# Nanobody substitutions against a DUF3168 domain-containing protein

The target, a DUF3168 domain-containing protein: MSQLGDLRQELVDALDGLDLNLYTHVPGRMALPGAFIMAGSPYIESGETLGERTVRFEVVVCTQAGDNNSETSALDELIESAQAALEAEDWLVEQVSQPYAMSFNNAQGLVTAITVTTPVTFTQGA

The starting nanobody, numbered sequentially along its chain: EVKLVESGGGLVQPGGSLRLSCAASGFSVGLYPMAWYRQTPGKQRDLVADISADGDIYYGDSVKGRFTISRDNTKNTVYLQMNSLKPEDTAVYYCTAQIVTSGGRPTIERSWGQGTQVTVSS

Here is the predicted structure of the unmutated complex.
Amino acid sequence: MSQLGDLRQELVDALDGLDLNLYTHVPGRMALPGAFIMAGSPYIESGETLGERTVRFEVVVCTQAGDNNSETSALDELIESAQAALEAEDWLVEQVSQPYAMSFNNAQGLVTAITVTTPVTFTQGA
Amino acid sequence: EVKLVESGGGLVQPGGSLRLSCAASGFSVGLYPMAWYRQTPGKQRDLVADISADGDIYYGDSVKGRFTISRDNTKNTVYLQMNSLKPEDTAVYYCTAQIVTSGGRPTIERSWGQGTQVTVSS
């Protein structure tokens, strides 16, 4: 597994205690509540120190879409829990998007993106 | 530009087999969810099968055990092997991709192919 793939798995592992359906890539079918990981933008950029890069991911947390206040409160609690879990594993939370709708093959989700970064020194490929 | 091109449809007798192909360009089929849908006139498109980037696979109940979705990342192509075909499988079959944009607010953009006709009759 690549170093970037290992980092994706670290994000999934950080969220494991939250009783979520976790995906290292965007799923076609989403079990809710859940979260999936995708590359951020920019994905890799210069770091603060020589030899380091900053790697960015989006952690998209997802709840079942609905039309009542209970849905909004559930997403807020999930956001706070996910953010805390990520920070506890030394991921820098860069921003959290407004909630928005996302359509999966099996469900409508109410989702938000938590942008996280970490410094990485990439090893040479041998 | 994202592009999906289906092929492999045709006329087949009940009990026969067909293999549909979906050639993709403008993105890698291994990075995003891919799916086959089918549509009969006057009805909405029904999900037939999907395959996630991680390789998780789902089949609709009416095709489970008869159809197989697969992916070849080196040819950037998704396949639907259809066995034991029945007249009720007659439909236009569409390939689709859920392309997720990068950024601080990721969104899903669904792209569709043109469709390929499958007709199962004696």

All structures and binding outcomes here were computed by a model, and none was measured.

## Gln98 to Ser, Arg110 to Leu

The first candidate combined Gln98 to Ser with Arg110 to Leu, and the predicted effect was negative. Both original CDR3 residues hydrogen-bonded to target Asn105. Shortening one and making the other nonpolar may have cost those bonds, though the candidate could not be placed reliably.

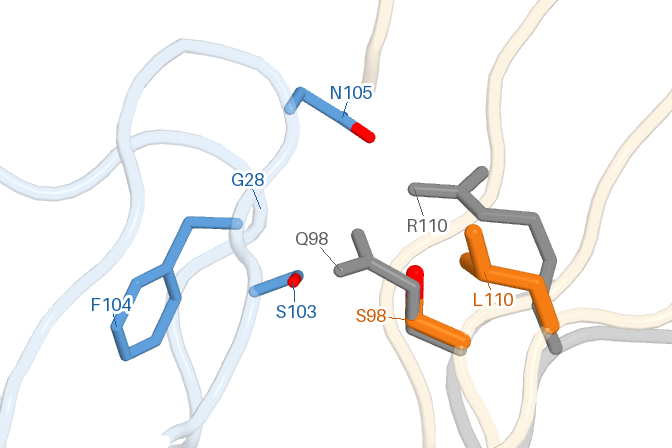
Gln98 to Ser and Arg110 to Leu near target Gly28 and Asn105, with old side chains gray, new ones orange and target residues blue. Dashes in these pictures mark polar contacts in a single prediction; a bond that most other predictions lack is treated as absent in the text.

## Gln98 to Glu, Ile108 to Tyr

Gln98 to Glu with Ile108 to Tyr also had a negative predicted effect. In the starting CDR3, Gln98 bonded to target Asn105 and Ile108 lay against target Met102. Without a dependable new pose, neither added charge nor added bulk could be blamed.

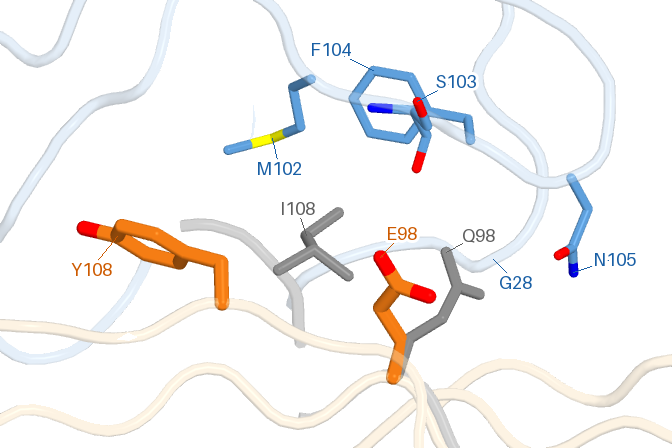
Gln98 to Glu and Ile108 to Tyr, overlaid on the earlier pose beside target Met102 and Asn105.

## Ser52 to Glu, Tyr58 to Phe, Arg110 to Tyr

Together, Ser52 to Glu, Tyr58 to Phe and Arg110 to Tyr had a positive predicted effect. In CDR2, Ser52 had only grazed target Gly28, whereas the longer glutamate packed against target Pro27 and Gly28 and hydrogen-bonded to the backbone of Gly28 and Arg29. Phe58 kept the packing against target Arg29.

In CDR3, position 110 traded its bond to target Asn105 for one to the Ser103 backbone. Binder Asp50 and Asp54 lost bonds to target Asn105 and Thr24, respectively. This candidate became the working design.

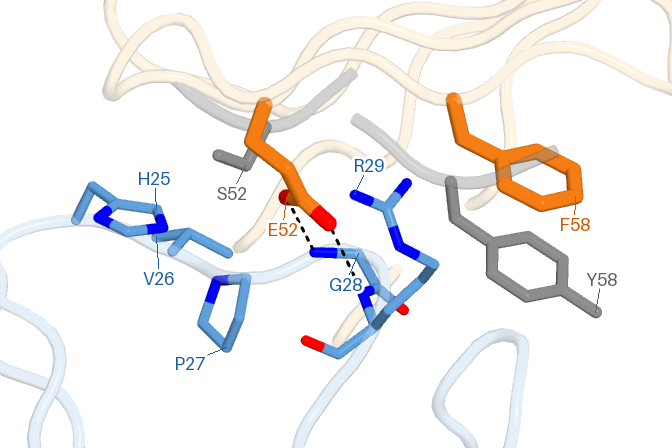
Ser52 to Glu and Tyr58 to Phe beside target Pro27, Gly28 and Arg29.

## Asp50 to Glu

The predicted effect of Asp50 to Glu was neutral. The longer CDR2 side chain added a salt bridge to target Arg29 and a hydrogen bond to target Asn105, but binder Glu52 stopped packing against target Pro27, perhaps offsetting the gains. Asp50 stayed.

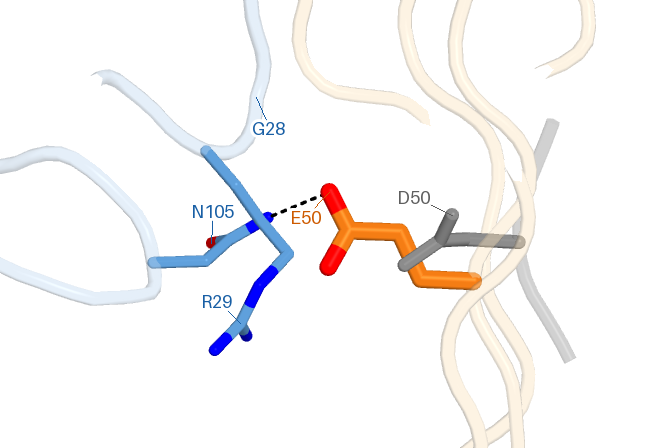
Asp50 to Glu with target Arg29 and Asn105.

## Glu52 to Ser, Gly104 to Ser

Pairing Glu52 to Ser with Gly104 to Ser came out negative in the prediction. Ser104 in CDR3 gained a hydrogen bond to target Gln95, which glycine had only brushed. Ser52, however, gave up glutamate's hold on the target's Pro27 to Arg29 loop, a plausible cause of the decline.

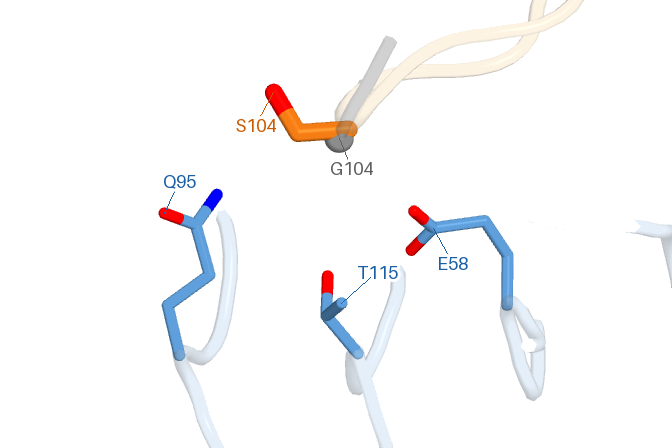
Gly104 to Ser near target Glu58, Gln95 and Thr115.

## Leu31 to Tyr

Leu31 to Tyr made essentially no predicted difference. Neither side chain at this CDR1 position touched the target consistently, which probably explains the indifference. The working design kept leucine.

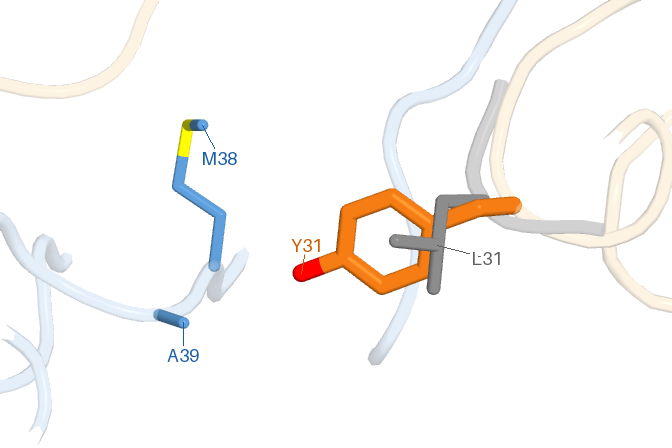
Leu31 to Tyr with target Met38 and Ala39.

## Asp54 to Lys, Gly104 to Ile, Tyr110 to Asn

The prediction was negative for Asp54 to Lys, Gly104 to Ile and Tyr110 to Asn combined. Lys54 in CDR2 still rested on target His25 and added a bond to Thr24, while Ile104 packed against target Gln95. The shorter Asn110 lost the bond to the target's Ser103 backbone, which may have outweighed those additions.

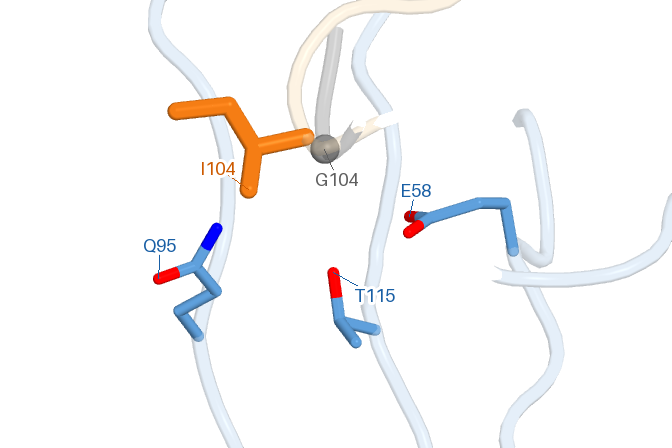
Gly104 to Ile beside target Glu58, Gln95 and Thr115.

## Glu52 to Asn, Asp54 to Tyr, Val100 to Met

A candidate carrying Glu52 to Asn, Asp54 to Tyr and Val100 to Met had a strongly negative predicted effect. The replaced residues had covered the target's His25 to Arg29 loop and Met38. No trustworthy pose emerged, so the contacts could not single out a cause.

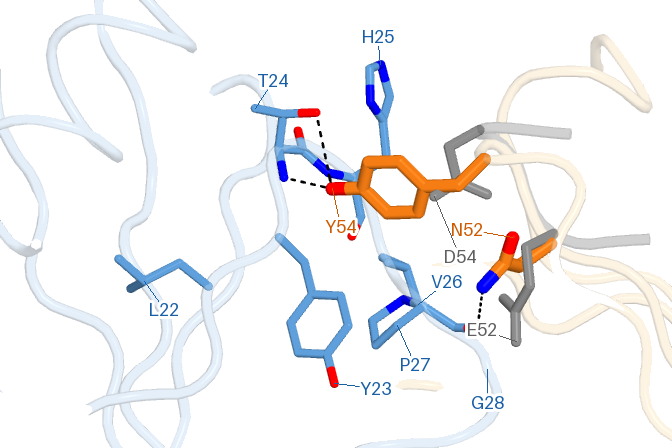
Glu52 to Asn and Asp54 to Tyr near target His25, Pro27 and Gly28.

## Glu52 to Tyr

On its own, Glu52 to Tyr was strongly negative in the prediction. The new pose was uncertain, but the result isolated position 52. A carboxylate readily accepts hydrogen bonds from backbone amides, and a bulky neutral ring probably could not reproduce that fit at target Gly28 and Arg29.

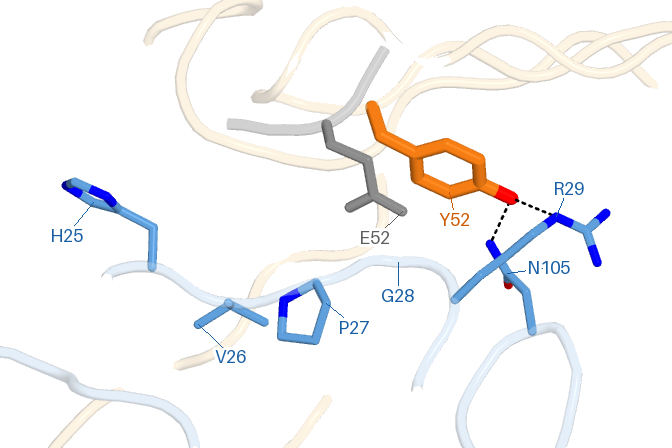
Glu52 to Tyr beside target Pro27, Gly28 and Arg29.

## Leu31 to Ala, Asp56 to Trp, Gly104 to His

Leu31 to Ala, Asp56 to Trp and Gly104 to His gave a negative predicted effect. Positions 31 and 56, in CDR1 and CDR2, made no lasting target contact before or after. His104 leaned on target Gln95, while binder Glu52 lost its packing against target Pro27. Replacing flexible glycine may also have strained CDR3.

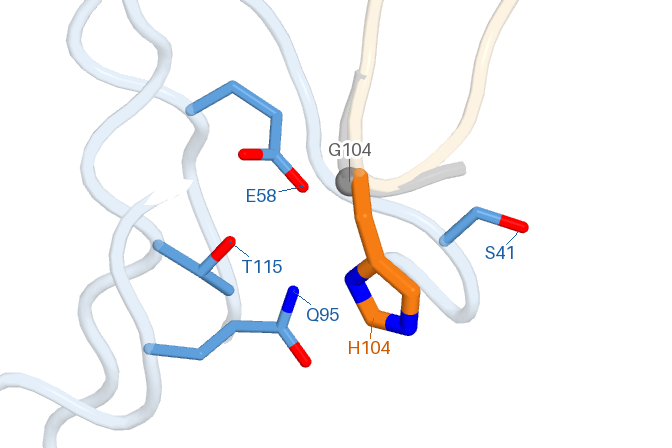
Gly104 to His among target Ser41, Glu58, Gln95 and Thr115.

## Pro33 to Asp, Gly104 to Arg

For Pro33 to Asp with Gly104 to Arg, the predicted effect was large and negative. Pro33 in CDR1 had sat against target Gly28, and Gly104 had skimmed the target strands around Gln95. Charged side chains may have fitted these sites poorly, but the model offered no reliable arrangement to check.

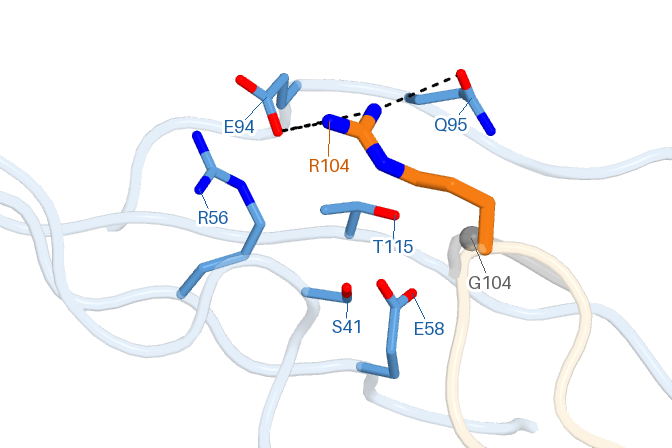
Gly104 to Arg near target Arg56, Glu58 and Gln95.

## Val100 to Tyr

Val100 to Tyr in CDR3 had a positive predicted effect and entered the working design. Like valine, tyrosine packed against the target's hydrophobic Val26 and Met38. Elsewhere, binder Asp50 regained its bond to target Asn105 and binder Gln98 settled against target Gly28, suggesting a partly indirect benefit.

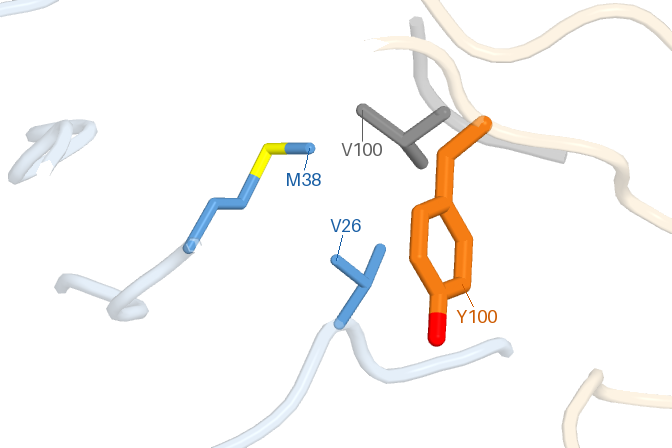
Val100 to Tyr with target Val26 and Met38.

## Pro33 to Tyr, Gln98 to Ser, Ile108 to Val

Combining Pro33 to Tyr, Gln98 to Ser and Ile108 to Val produced a strongly negative prediction. Tyr33 kept contact with target Gly28 and bonded to Asn105, but Ser98 lost touch with both. Val108 retained target Met102 while losing Val26 and Phe104. The two shortened side chains probably gave up more than tyrosine supplied.

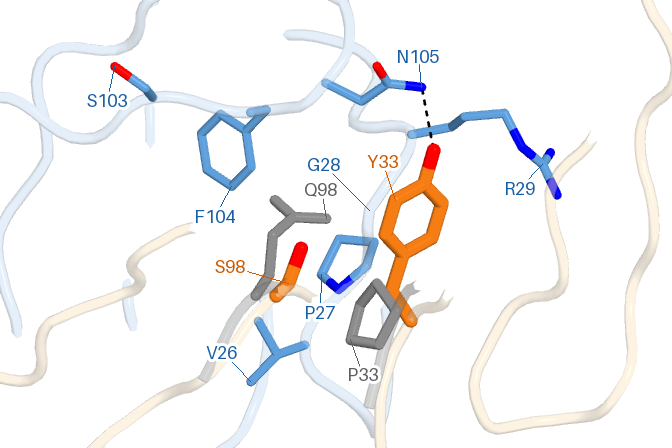
Pro33 to Tyr and Gln98 to Ser near target Gly28 and Asn105.

## Phe58 to Tyr, Tyr100 to Ala

The predicted effect of Phe58 to Tyr with Tyr100 to Ala was positive, and both were carried forward. Binder Tyr58 still packed against target Arg29. Ala100 kept target Val26 but lost Met38, while binder Gln98 gained a hydrogen bond to the target's Gly28 backbone. Alanine may have let CDR3 settle better, though the restored hydroxyl at position 58 could also have contributed.

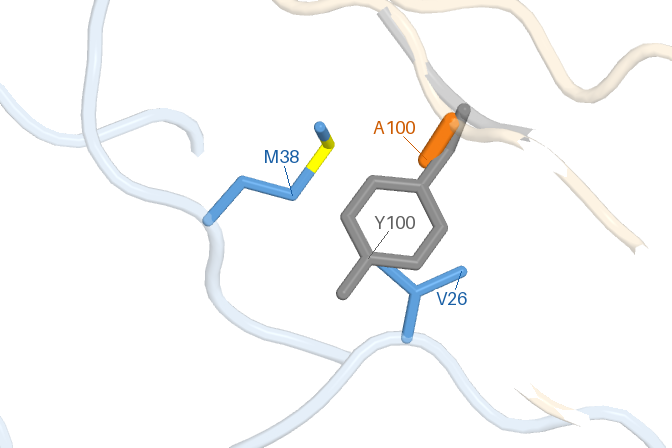
Tyr100 to Ala with target Val26 and Met38.

## Pro33 to Val, Arg105 to Pro, Tyr110 to Arg

Pro33 to Val, Arg105 to Pro and Tyr110 to Arg had a large negative predicted effect. Val33 and Pro105 preserved packing against target Gly28 and Tyr100, respectively. Arg110 still bonded to target Ser103 and Asn105, but lacked tyrosine's packing against Ser103 and its bond to the Asn105 backbone.

Binder Gln98 exchanged its contacts with target Gly28 and Asn105 for a bond to the Pro27 backbone. These losses may explain the drop, despite Ala100 now reaching target Met38.

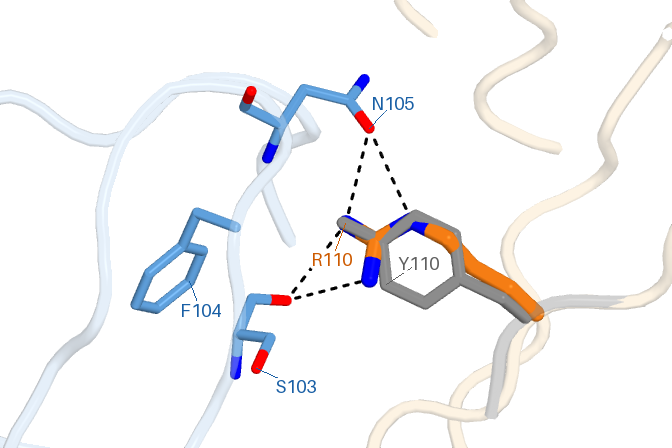
Tyr110 to Arg beside target Ser103, Phe104 and Asn105.

## The final design and what this target wants

The best design overall was the last working design: EVKLVESGGGLVQPGGSLRLSCAASGFSVGLYPMAWYRQTPGKQRDLVADIEADGDIYYGDSVKGRFTISRDNTKNTVYLQMNSLKPEDTAVYYCTAQIATSGGRPTIEYSWGQGTQVTVSS

It carried Ser52 to Glu, Val100 to Ala and Arg110 to Tyr. Their combined predicted effect over the start was strongly positive, with moderate confidence in the modelled interface.

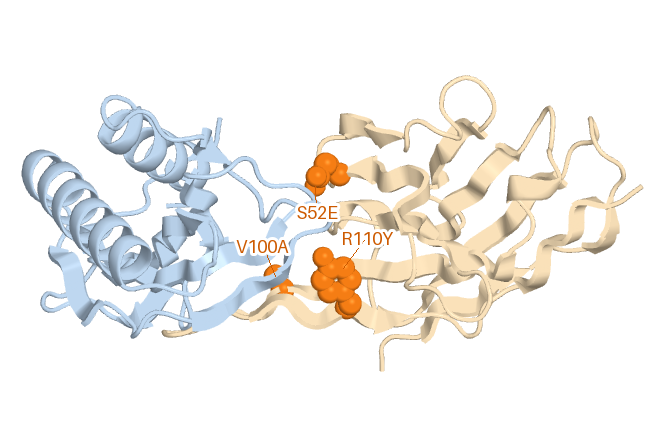
The final complex, with the target pale blue, the binder pale orange and side chains that differ from the start as orange spheres.

The predictions favored a binder that held two target loops. At target Pro27 to Arg29, that meant glutamate at binder position 52 to bond with the backbone and join Asp50 and Asp56 in salt bridges to Arg29, alongside an aromatic ring at 58 and proline at 33. Around target Asn105, it meant hydrogen bonds from binder Tyr37, Asp50, Gln98 and Tyr110.

Hydrophobic packing came from binder Pro106 on the target strands and Ile108 against target Val26, Met102 and Phe104. Binder position 100 accommodated both tyrosine and alanine, each touching target Val26.

The clearest thing to avoid was tyrosine at binder position 52. The predictions also disfavored every candidate that replaced binder Pro33, Gln98, Gly104, Ile108 or Tyr110, although those substitutions always came with others, leaving their individual costs uncertain.